# A Charged Helix with a Greasy Face: Fitting a Nanobody to a DUF5675 Domain

The recognition problem here is one of mixed chemistry. The target is a DUF5675 domain-containing protein from Cyclobacteriaceae, and the site combines a helix that carries both charged and hydrophobic residues with a neighboring strand and loops. A binder must cover the greasy surface without leaving the charges unanswered. All structures and binding outcomes below are computed estimates; none has been measured.

Target sequence: MILQLFRKYRPEKTVGFLMAEGKLITKTIEQTRIFPTPCIKEGKYEVLLKYNERRGWYLQIDNEPPDKYTIAPLDKGKYVPLLGIAPVLHWDRDVKFSKLATFKVLEALEKVFASGDRVWLEITEGDQDFLEDD

Starting nanobody sequence: QVQLVESGGGLVQAGGSLRLSCAASGYTSSIDSIGWFRQAPGKEREGVAAMILELDIKLYADSVKGRFTISRDKGKNTVYLQMDSLKPEDTATYYCAALLFSSPTFQYDQWGQGTQVTVSS

Structure prediction before any mutation:
Amino acid sequence: MILQLFRKYRPEKTVGFLMAEGKLITKTIEQTRIFPTPCIKEGKYEVLLKYNERRGWYLQIDNEPPDKYTIAPLDKGKYVPLLGIAPVLHWDRDVKFSKLATFKVLEALEKVFASGDRVWLEITEGDQDFLEDD
Amino acid sequence: QVQLVESGGGLVQAGGSLRLSCAASGYTSSIDSIGWFRQAPGKEREGVAAMILELDIKLYADSVKGRFTISRDKGKNTVYLQMDSLKPEDTATYYCAALLFSSPTFQYDQWGQGTQVTVSS
């Protein structure tokens, strides 16, 4: 299965659309490209389902070097993730629903992981309109 | 508050089966997910399987796929782990834990006491 992340680099954060098989799963937020620990570089990465006690269940983005980039909810009180990709319902409001948005990602991947099939994430800059209607 | 009680552990021969139960009580409407975890002596605790209850999403560690099945009893606050084709490497203390919807992350907040599973060769 191939997930596609189409993203745009805003001054304060990176915003995106996470797609699977031509269907929107969620919107996403990432760190800026210019931050000392920036958003992950564009490319193609394997996505792995992992667990540890500090994060719980999470989606690891397998990159080199192994920098532990993830697809995971925003931490409490945060508006931009330090590392990785945070699923969200809206880029500029309601960021507190990042856990619910992340459940939607897991729902889309459940059967693929259960079958033992591999999940890939392709990250590219998108030319789409990245404006939210208020 | 939420309380969790595991049961169904024991001694079994390799290739055998066990069914673990996790009974939740208290404010159970606050639970987003029930997960199964295990810890062998000298090792870190690891996730085995989890269920996101409202969406019926089931997650499994790679080491147990095709052998273990997580399920729940509809109308009851009990989650099960059916463990088939057991291996000596599955020997551990098994815990269930709850993820509350008030938690902003996937870190599980409420833990049971654990039940021992021992698989002999």

Residues are numbered sequentially along each chain as shown, not by an antibody scheme. On the target helix, Lys99, Phe103, Leu106, Glu107 and Glu110 face the binder, while Trp57 lies on a strand and Pro73 in a loop. The nanobody meets them mainly through its second and third binding loops, CDR2 and CDR3, with help from CDR1 and the framework. Each variant below is compared with the working design, the best found up to that point.

## 1. Valine in place of Asp32 and tryptophan in place of Phe106

On this prediction, valine in place of Asp32 together with tryptophan in place of Phe106 would make binding far weaker. The working design stays as it was. In it, the binder's Asp32, in CDR1, forms a salt bridge with target Lys99 and touches target Phe103. The binder's Phe106, in CDR3, lies against target Trp57, Pro73, Lys99, Thr102, Phe103 and Leu106. The variant's complex is not modeled with confidence, so its new contacts cannot be read. Valine has no charge to offer the lysine, which probably costs something, but the pair leaves each substitution's share unknown.

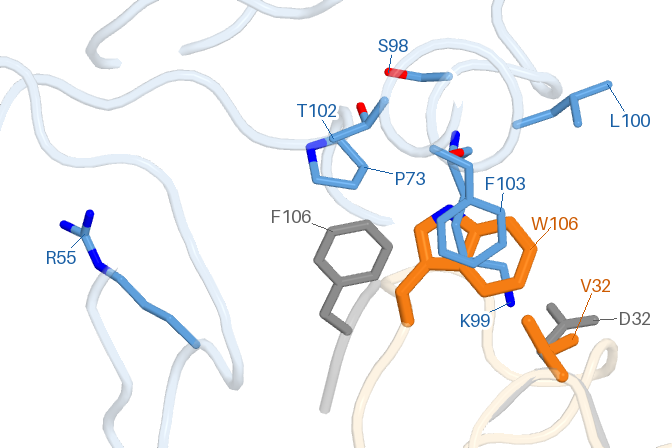
Valine in place of Asp32 and tryptophan in place of Phe106, laid onto the earlier design's pose near target Lys99, Phe103 and Pro73, with old side chains gray, new ones orange and target residues blue. These views use one predicted model apiece and draw its polar contacts as dashes; the text follows the consensus of the predictions, so the two can differ.

## 2. Alanine in place of Ile57

Variant: alanine in place of Ile57. Predicted verdict: strongly destabilizing for binding. The substitution is not carried forward. Ile57 sits in CDR2 of the binder, where its side chain rests against target Glu107 and Glu110 on the helix. With alanine, the model no longer settles on a reliable arrangement of the two proteins. Alanine is much smaller and may leave part of this contact unfilled, though that alone hardly accounts for so large a predicted loss.

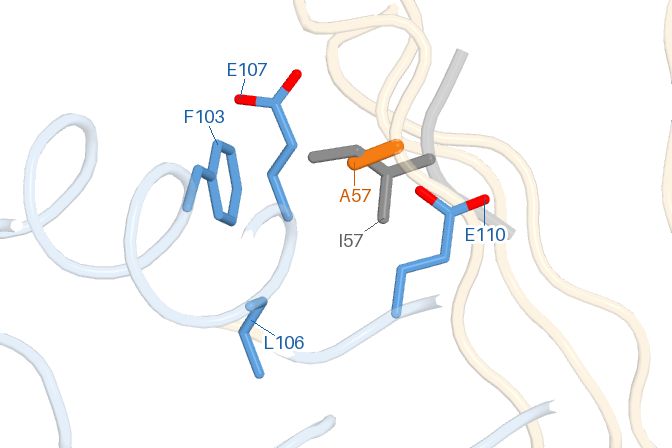
Alanine in place of Ile57, shown with target Phe103, Leu106, Glu107 and Glu110.

## 3. Leucine in place of Phe106

With leucine in place of Phe106, target binding is predicted to be enhanced, and the variant becomes the working design. The aromatic ring in CDR3 had touched six target residues. Leucine keeps three of them, Pro73, Lys99 and Phe103, and gives up Trp57, Thr102 and Leu106. More contacts are therefore not better here. A plausible inference is that a smaller hydrophobic side chain fits this spot with less crowding while still covering its greasy part.

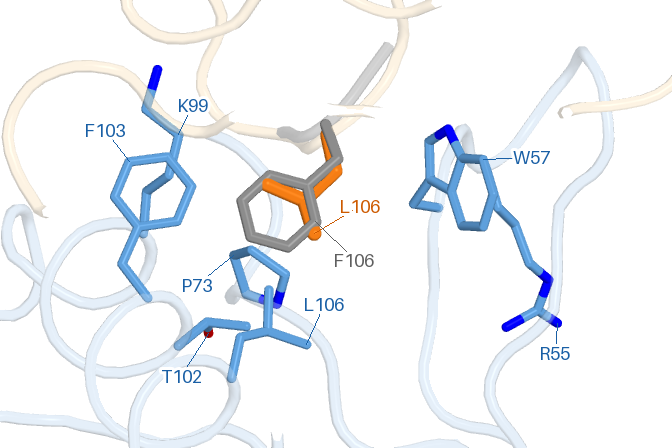
Leucine in place of Phe106, among target Trp57, Pro73, Lys99, Thr102, Phe103 and Leu106.

## 4. Methionine in place of Leu106

On this prediction, methionine in place of Leu106 would make binding stronger, and methionine is carried forward. The binder's residue 106 still rests against the same three target residues, Pro73, Lys99 and Phe103, so the contacts do not explain the gain. Methionine is also hydrophobic, but it is unbranched and more flexible than leucine. It may adapt more easily to the surface, which is an inference rather than something the model shows directly.

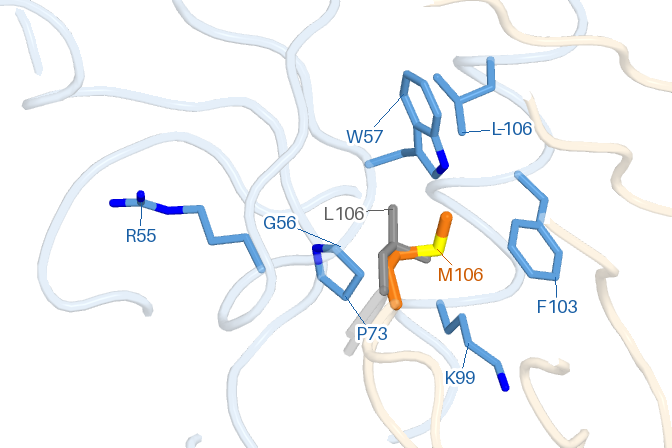
Methionine in place of Leu106, with target Pro73, Lys99 and Phe103 close by.

## 5. Aspartate in place of Phe101 and tyrosine in place of Ser103

Variant: aspartate in place of Phe101 and tyrosine in place of Ser103. Predicted verdict: neutral for binding. The working design is unchanged. Both residues lie in the binder's CDR3, and both hydrogen-bond to target Lys99 through their backbones. Tyr103 keeps that bond, whereas Asp101 loses it and comes only marginally near the lysine. Despite its negative charge, the aspartate forms no salt bridge in the model. Because a backbone bond does not depend directly on the side chain, its survival at position 103 is unsurprising.

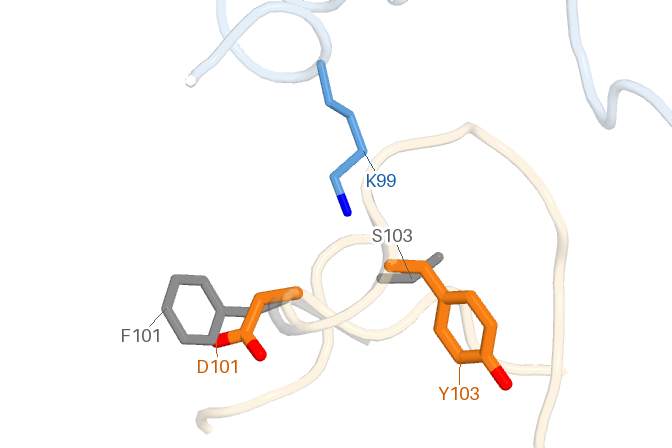
Aspartate in place of Phe101 and tyrosine in place of Ser103, beside target Lys99.

## 6. Glutamate in place of Leu99

With glutamate in place of Leu99, target binding is predicted to be diminished, so the leucine remains. In the working design, the binder's Leu99, in CDR3, lies against target Phe103. Glutamate turns instead to target Lys99 and forms a salt bridge with it. Nearby, Phe101 loses its backbone bond to that lysine, and Met106 trades target Pro73 for target Leu106. The binder's Gln107 gains contact with target Arg54, including a side-chain hydrogen bond to its backbone. The likely lesson is that a new charge pair does not repay the loss of hydrophobic cover over Phe103.

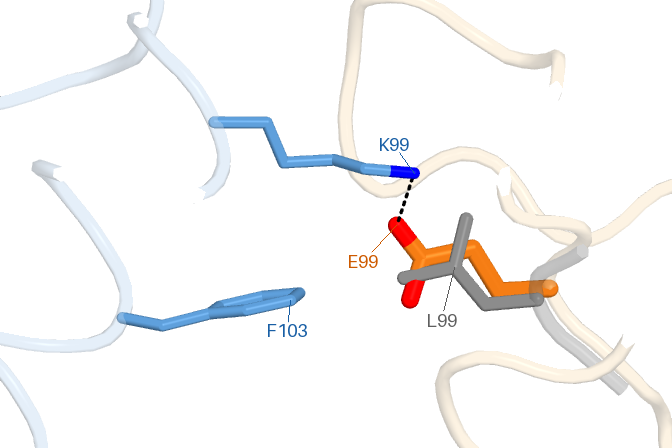
Glutamate in place of Leu99, with target Lys99 and Phe103.

## 7. Asparagine in place of Lys58

On this prediction, asparagine in place of Lys58 would make binding weaker, and the substitution is dropped. Lys58 belongs to the binder's CDR2 and hydrogen-bonds through its backbone to target Glu110. Asparagine makes the same backbone bond, so the listed contacts do not account for the loss. What changes is the side chain: a positive charge near an acidic part of the helix gives way to a neutral group. Losing that general attraction is a reasonable, if unproven, explanation.

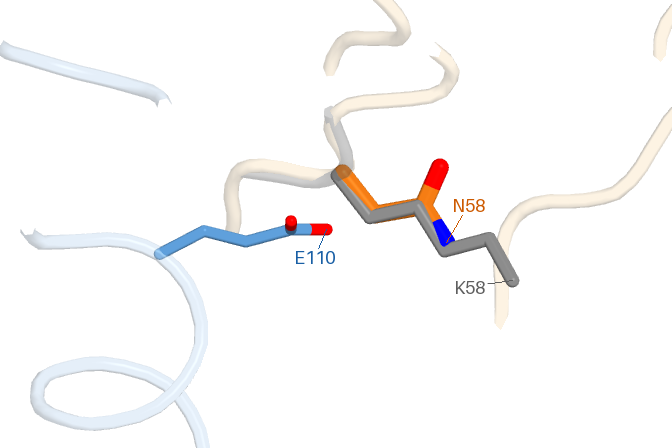
Asparagine in place of Lys58, near target Glu110.

## 8. Arginine in place of Ile52 and of Leu55

Variant: arginine in place of Ile52 and arginine in place of Leu55. Predicted verdict: strongly destabilizing for binding. Neither is kept. Both original side chains, in the binder's CDR2, lie against target Phe103. Arg52 still touches that ring, but Arg55 leaves it and only skirts target Glu107. The binder's Asp32 also loses its contact with Phe103, while Gln107 gains a side-chain hydrogen bond to the backbone of target Arg54 and touches that residue. Two charged groups probably suit this hydrophobic patch poorly, though the pair does not show which matters more.

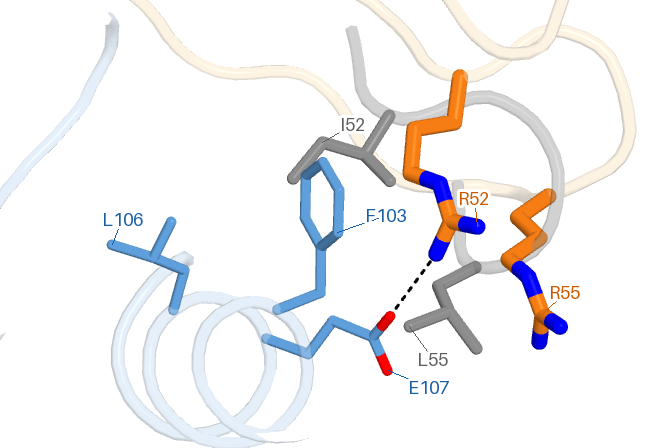
Arginine in place of Ile52 and of Leu55, around target Phe103, Leu106 and Glu107.

## 9. Tyrosine in place of Leu100

With tyrosine in place of Leu100, target binding is predicted to be preserved, and the working design stands. The binder's Leu100, in CDR3, hydrogen-bonds through its backbone to target Lys99, and Tyr100 does the same. The neighboring Leu99 loses its contact with target Phe103, with no overall penalty predicted. The simplest inference is that the side chain at position 100 matters little, because the backbone makes the contact.

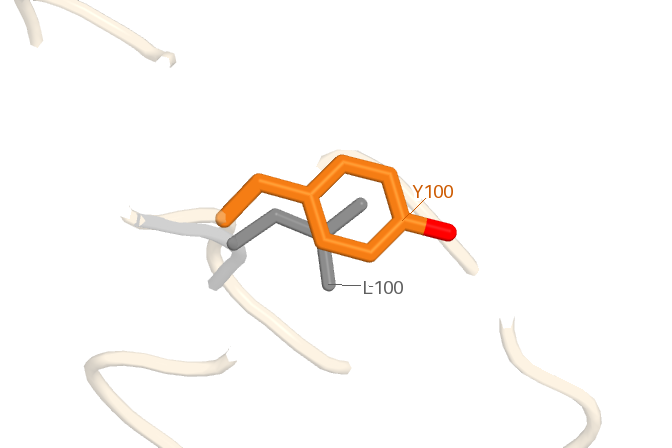
Tyrosine in place of Leu100, with no target residue close enough to be drawn.

## 10. Tryptophan in place of Ala50

On this prediction, tryptophan in place of Ala50 would make binding far weaker, so alanine stays. Ala50 is a small CDR2 residue of the binder that sits against target Trp57. The variant yields no trustworthy model of the complex, and its contacts are unknown. Tryptophan is far larger than alanine, and the likely trouble is a lack of room beside the target's own tryptophan.

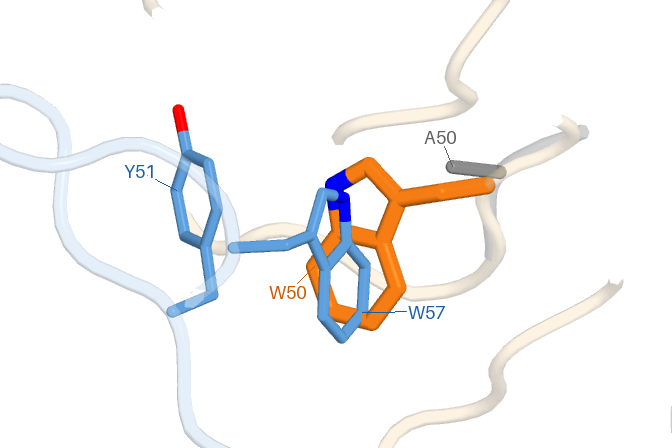
Tryptophan in place of Ala50, laid onto the earlier design's pose near target Tyr51 and Trp57.

## 11. Tyrosine in place of Asp56 and methionine in place of Thr105

Variant: tyrosine in place of Asp56 and methionine in place of Thr105. Predicted verdict: strongly destabilizing for binding. The working design is retained. Before the change, both binder residues are peripheral: Asp56, in CDR2, makes slight contact with target Glu110, and Thr105, in CDR3, with target Leu74 and Lys99. Afterward, the predicted complex is too uncertain to interpret. Such minor contacts do not explain so large a loss. Both new side chains are bulkier, which may disturb the fit, but the two effects cannot be separated.

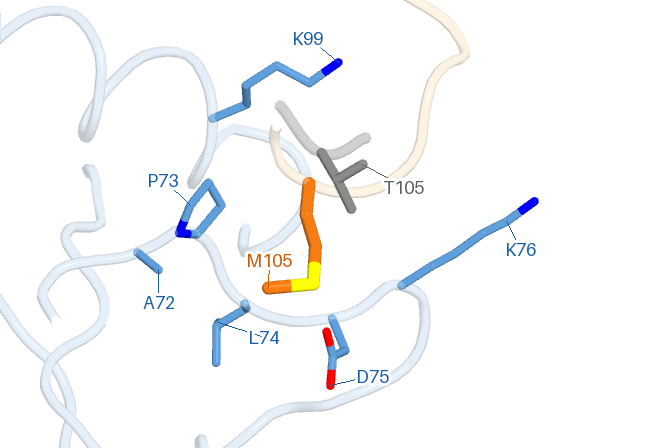
Methionine in place of Thr105, near target Leu74, Lys76 and Lys99.

## 12. Serine in place of Met106

With serine in place of Met106, target binding is predicted to be greatly diminished, and methionine is retained. Met106 covers target Pro73, Lys99 and Phe103 from the binder's CDR3. With serine there, the model offers no dependable placement. Serine is small and polar, so it probably cannot supply the hydrophobic cover this position needs.

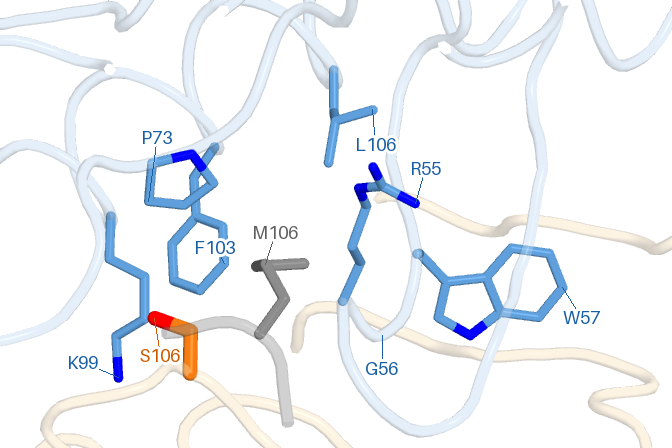
Serine in place of Met106, laid onto the earlier design's pose near target Pro73, Lys99 and Phe103.

## 13. Glutamate in place of Phe101 and glycine in place of Thr105

On this prediction, glutamate in place of Phe101 together with glycine in place of Thr105 would make binding stronger. Both substitutions enter the working design. In the binder's CDR3, Glu101 keeps the backbone hydrogen bond to target Lys99, and Gly105 adds another in place of threonine's slight contact. Elsewhere on the binder, Ile57 gains target Phe103, and Gln107 gains target Arg54, including a side-chain hydrogen bond to its backbone. Pro104 loses target Lys76, and Met106 loses Lys99. Glycine's flexibility may help the loop reach the lysine, but the gain belongs to the pair.

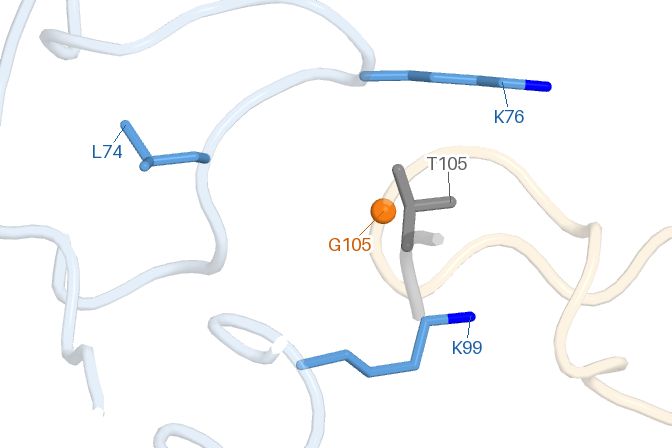
Glycine in place of Thr105, with target Leu74, Lys76 and Lys99.

## 14. Leucine in place of Met106

Variant: leucine in place of Met106. Predicted verdict: neutral for binding. Methionine remains in the working design. Either side chain rests against target Pro73 and Phe103, and their shared hydrophobic character may explain why they are interchangeable here. The binder's Ser103 and Gly105 both lose their backbone hydrogen bonds to target Lys99, yet no penalty is predicted, and the contacts do not say why.

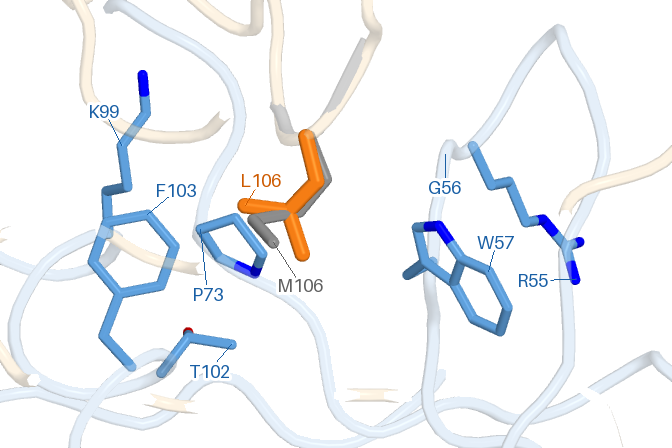
Leucine in place of Met106, near target Pro73, Lys99 and Phe103.

## 15. Serine in place of Ile57 and methionine in place of Leu99

With serine in place of Ile57 and methionine in place of Leu99, target binding is predicted to be enhanced, and both are carried forward. In the binder's CDR2, Ile57 had touched target Phe103, Leu106, Glu107 and Glu110; Ser57 keeps only Glu107. In CDR3, Met99 holds on to target Phe103 and adds Lys99. The binder's Ile52 gains target Leu106, Leu55 gains Lys104 and Lys65 gains Phe113, while Glu101 loses its backbone bond to Lys99. Methionine's longer hydrophobic chain may help by spanning both residues, but the two substitutions are not tested apart. Nor is it clear why serine is acceptable here when alanine at position 57 fared so badly in the starting design.

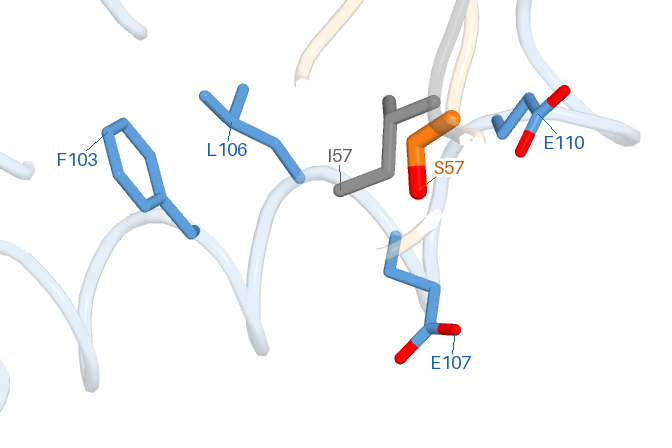
Serine in place of Ile57, with target Phe103, Leu106, Glu107 and Glu110.

## The final design

The last working design is the best overall, and its binding is predicted to be far stronger than that of the starting nanobody. It differs at five positions: Ser57, Met99, Glu101, Gly105 and Met106.

Final nanobody sequence: QVQLVESGGGLVQAGGSLRLSCAASGYTSSIDSIGWFRQAPGKEREGVAAMILELDSKLYADSVKGRFTISRDKGKNTVYLQMDSLKPEDTATYYCAAMLESSPGMQYDQWGQGTQVTVSS

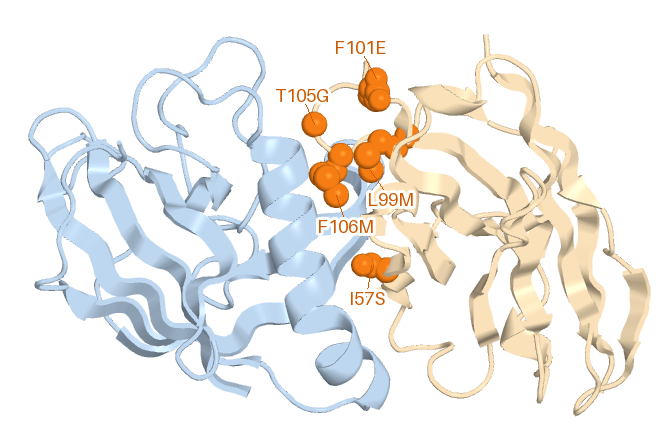
The whole final complex, with the target pale blue, the binder pale orange and the side chains that differ from the start shown as orange spheres.

## What this target wants from a binder

The predictions favor a hydrophobic center built around target Phe103. Binder positions 52, 55, 99 and 106 all touch it. Position 106 favors a flexible or modest-sized hydrophobic side chain: methionine and leucine do better than phenylalanine, and serine does very badly. Tryptophan also fails there, though only alongside the loss of Asp32. Position 99 favors leucine or methionine over glutamate, with methionine's advantage tested only beside Ser57. Two arginines at 52 and 55 are best avoided.

Around that center, charge and backbone contacts matter. Asp32 pairs with target Lys99 and is worth keeping, although its removal was never tested alone. Lysine is favored over asparagine at 58, near the acidic end of the site. CDR3 also reaches Lys99 through its backbone, which may be why position 100 accepts either leucine or tyrosine. Glycine at 105 looks promising, but only in company with Glu101.

Space is the other limit. Position 50, against target Trp57, favors alanine over tryptophan, and the bulky pair at 56 and 105 is unfavorable. Position 57 remains unsettled: alanine failed in the starting design, while serine was accepted later together with Met99. The broad preference is for compact or flexible hydrophobic cover over Phe103, with charges placed around it and not on top of it.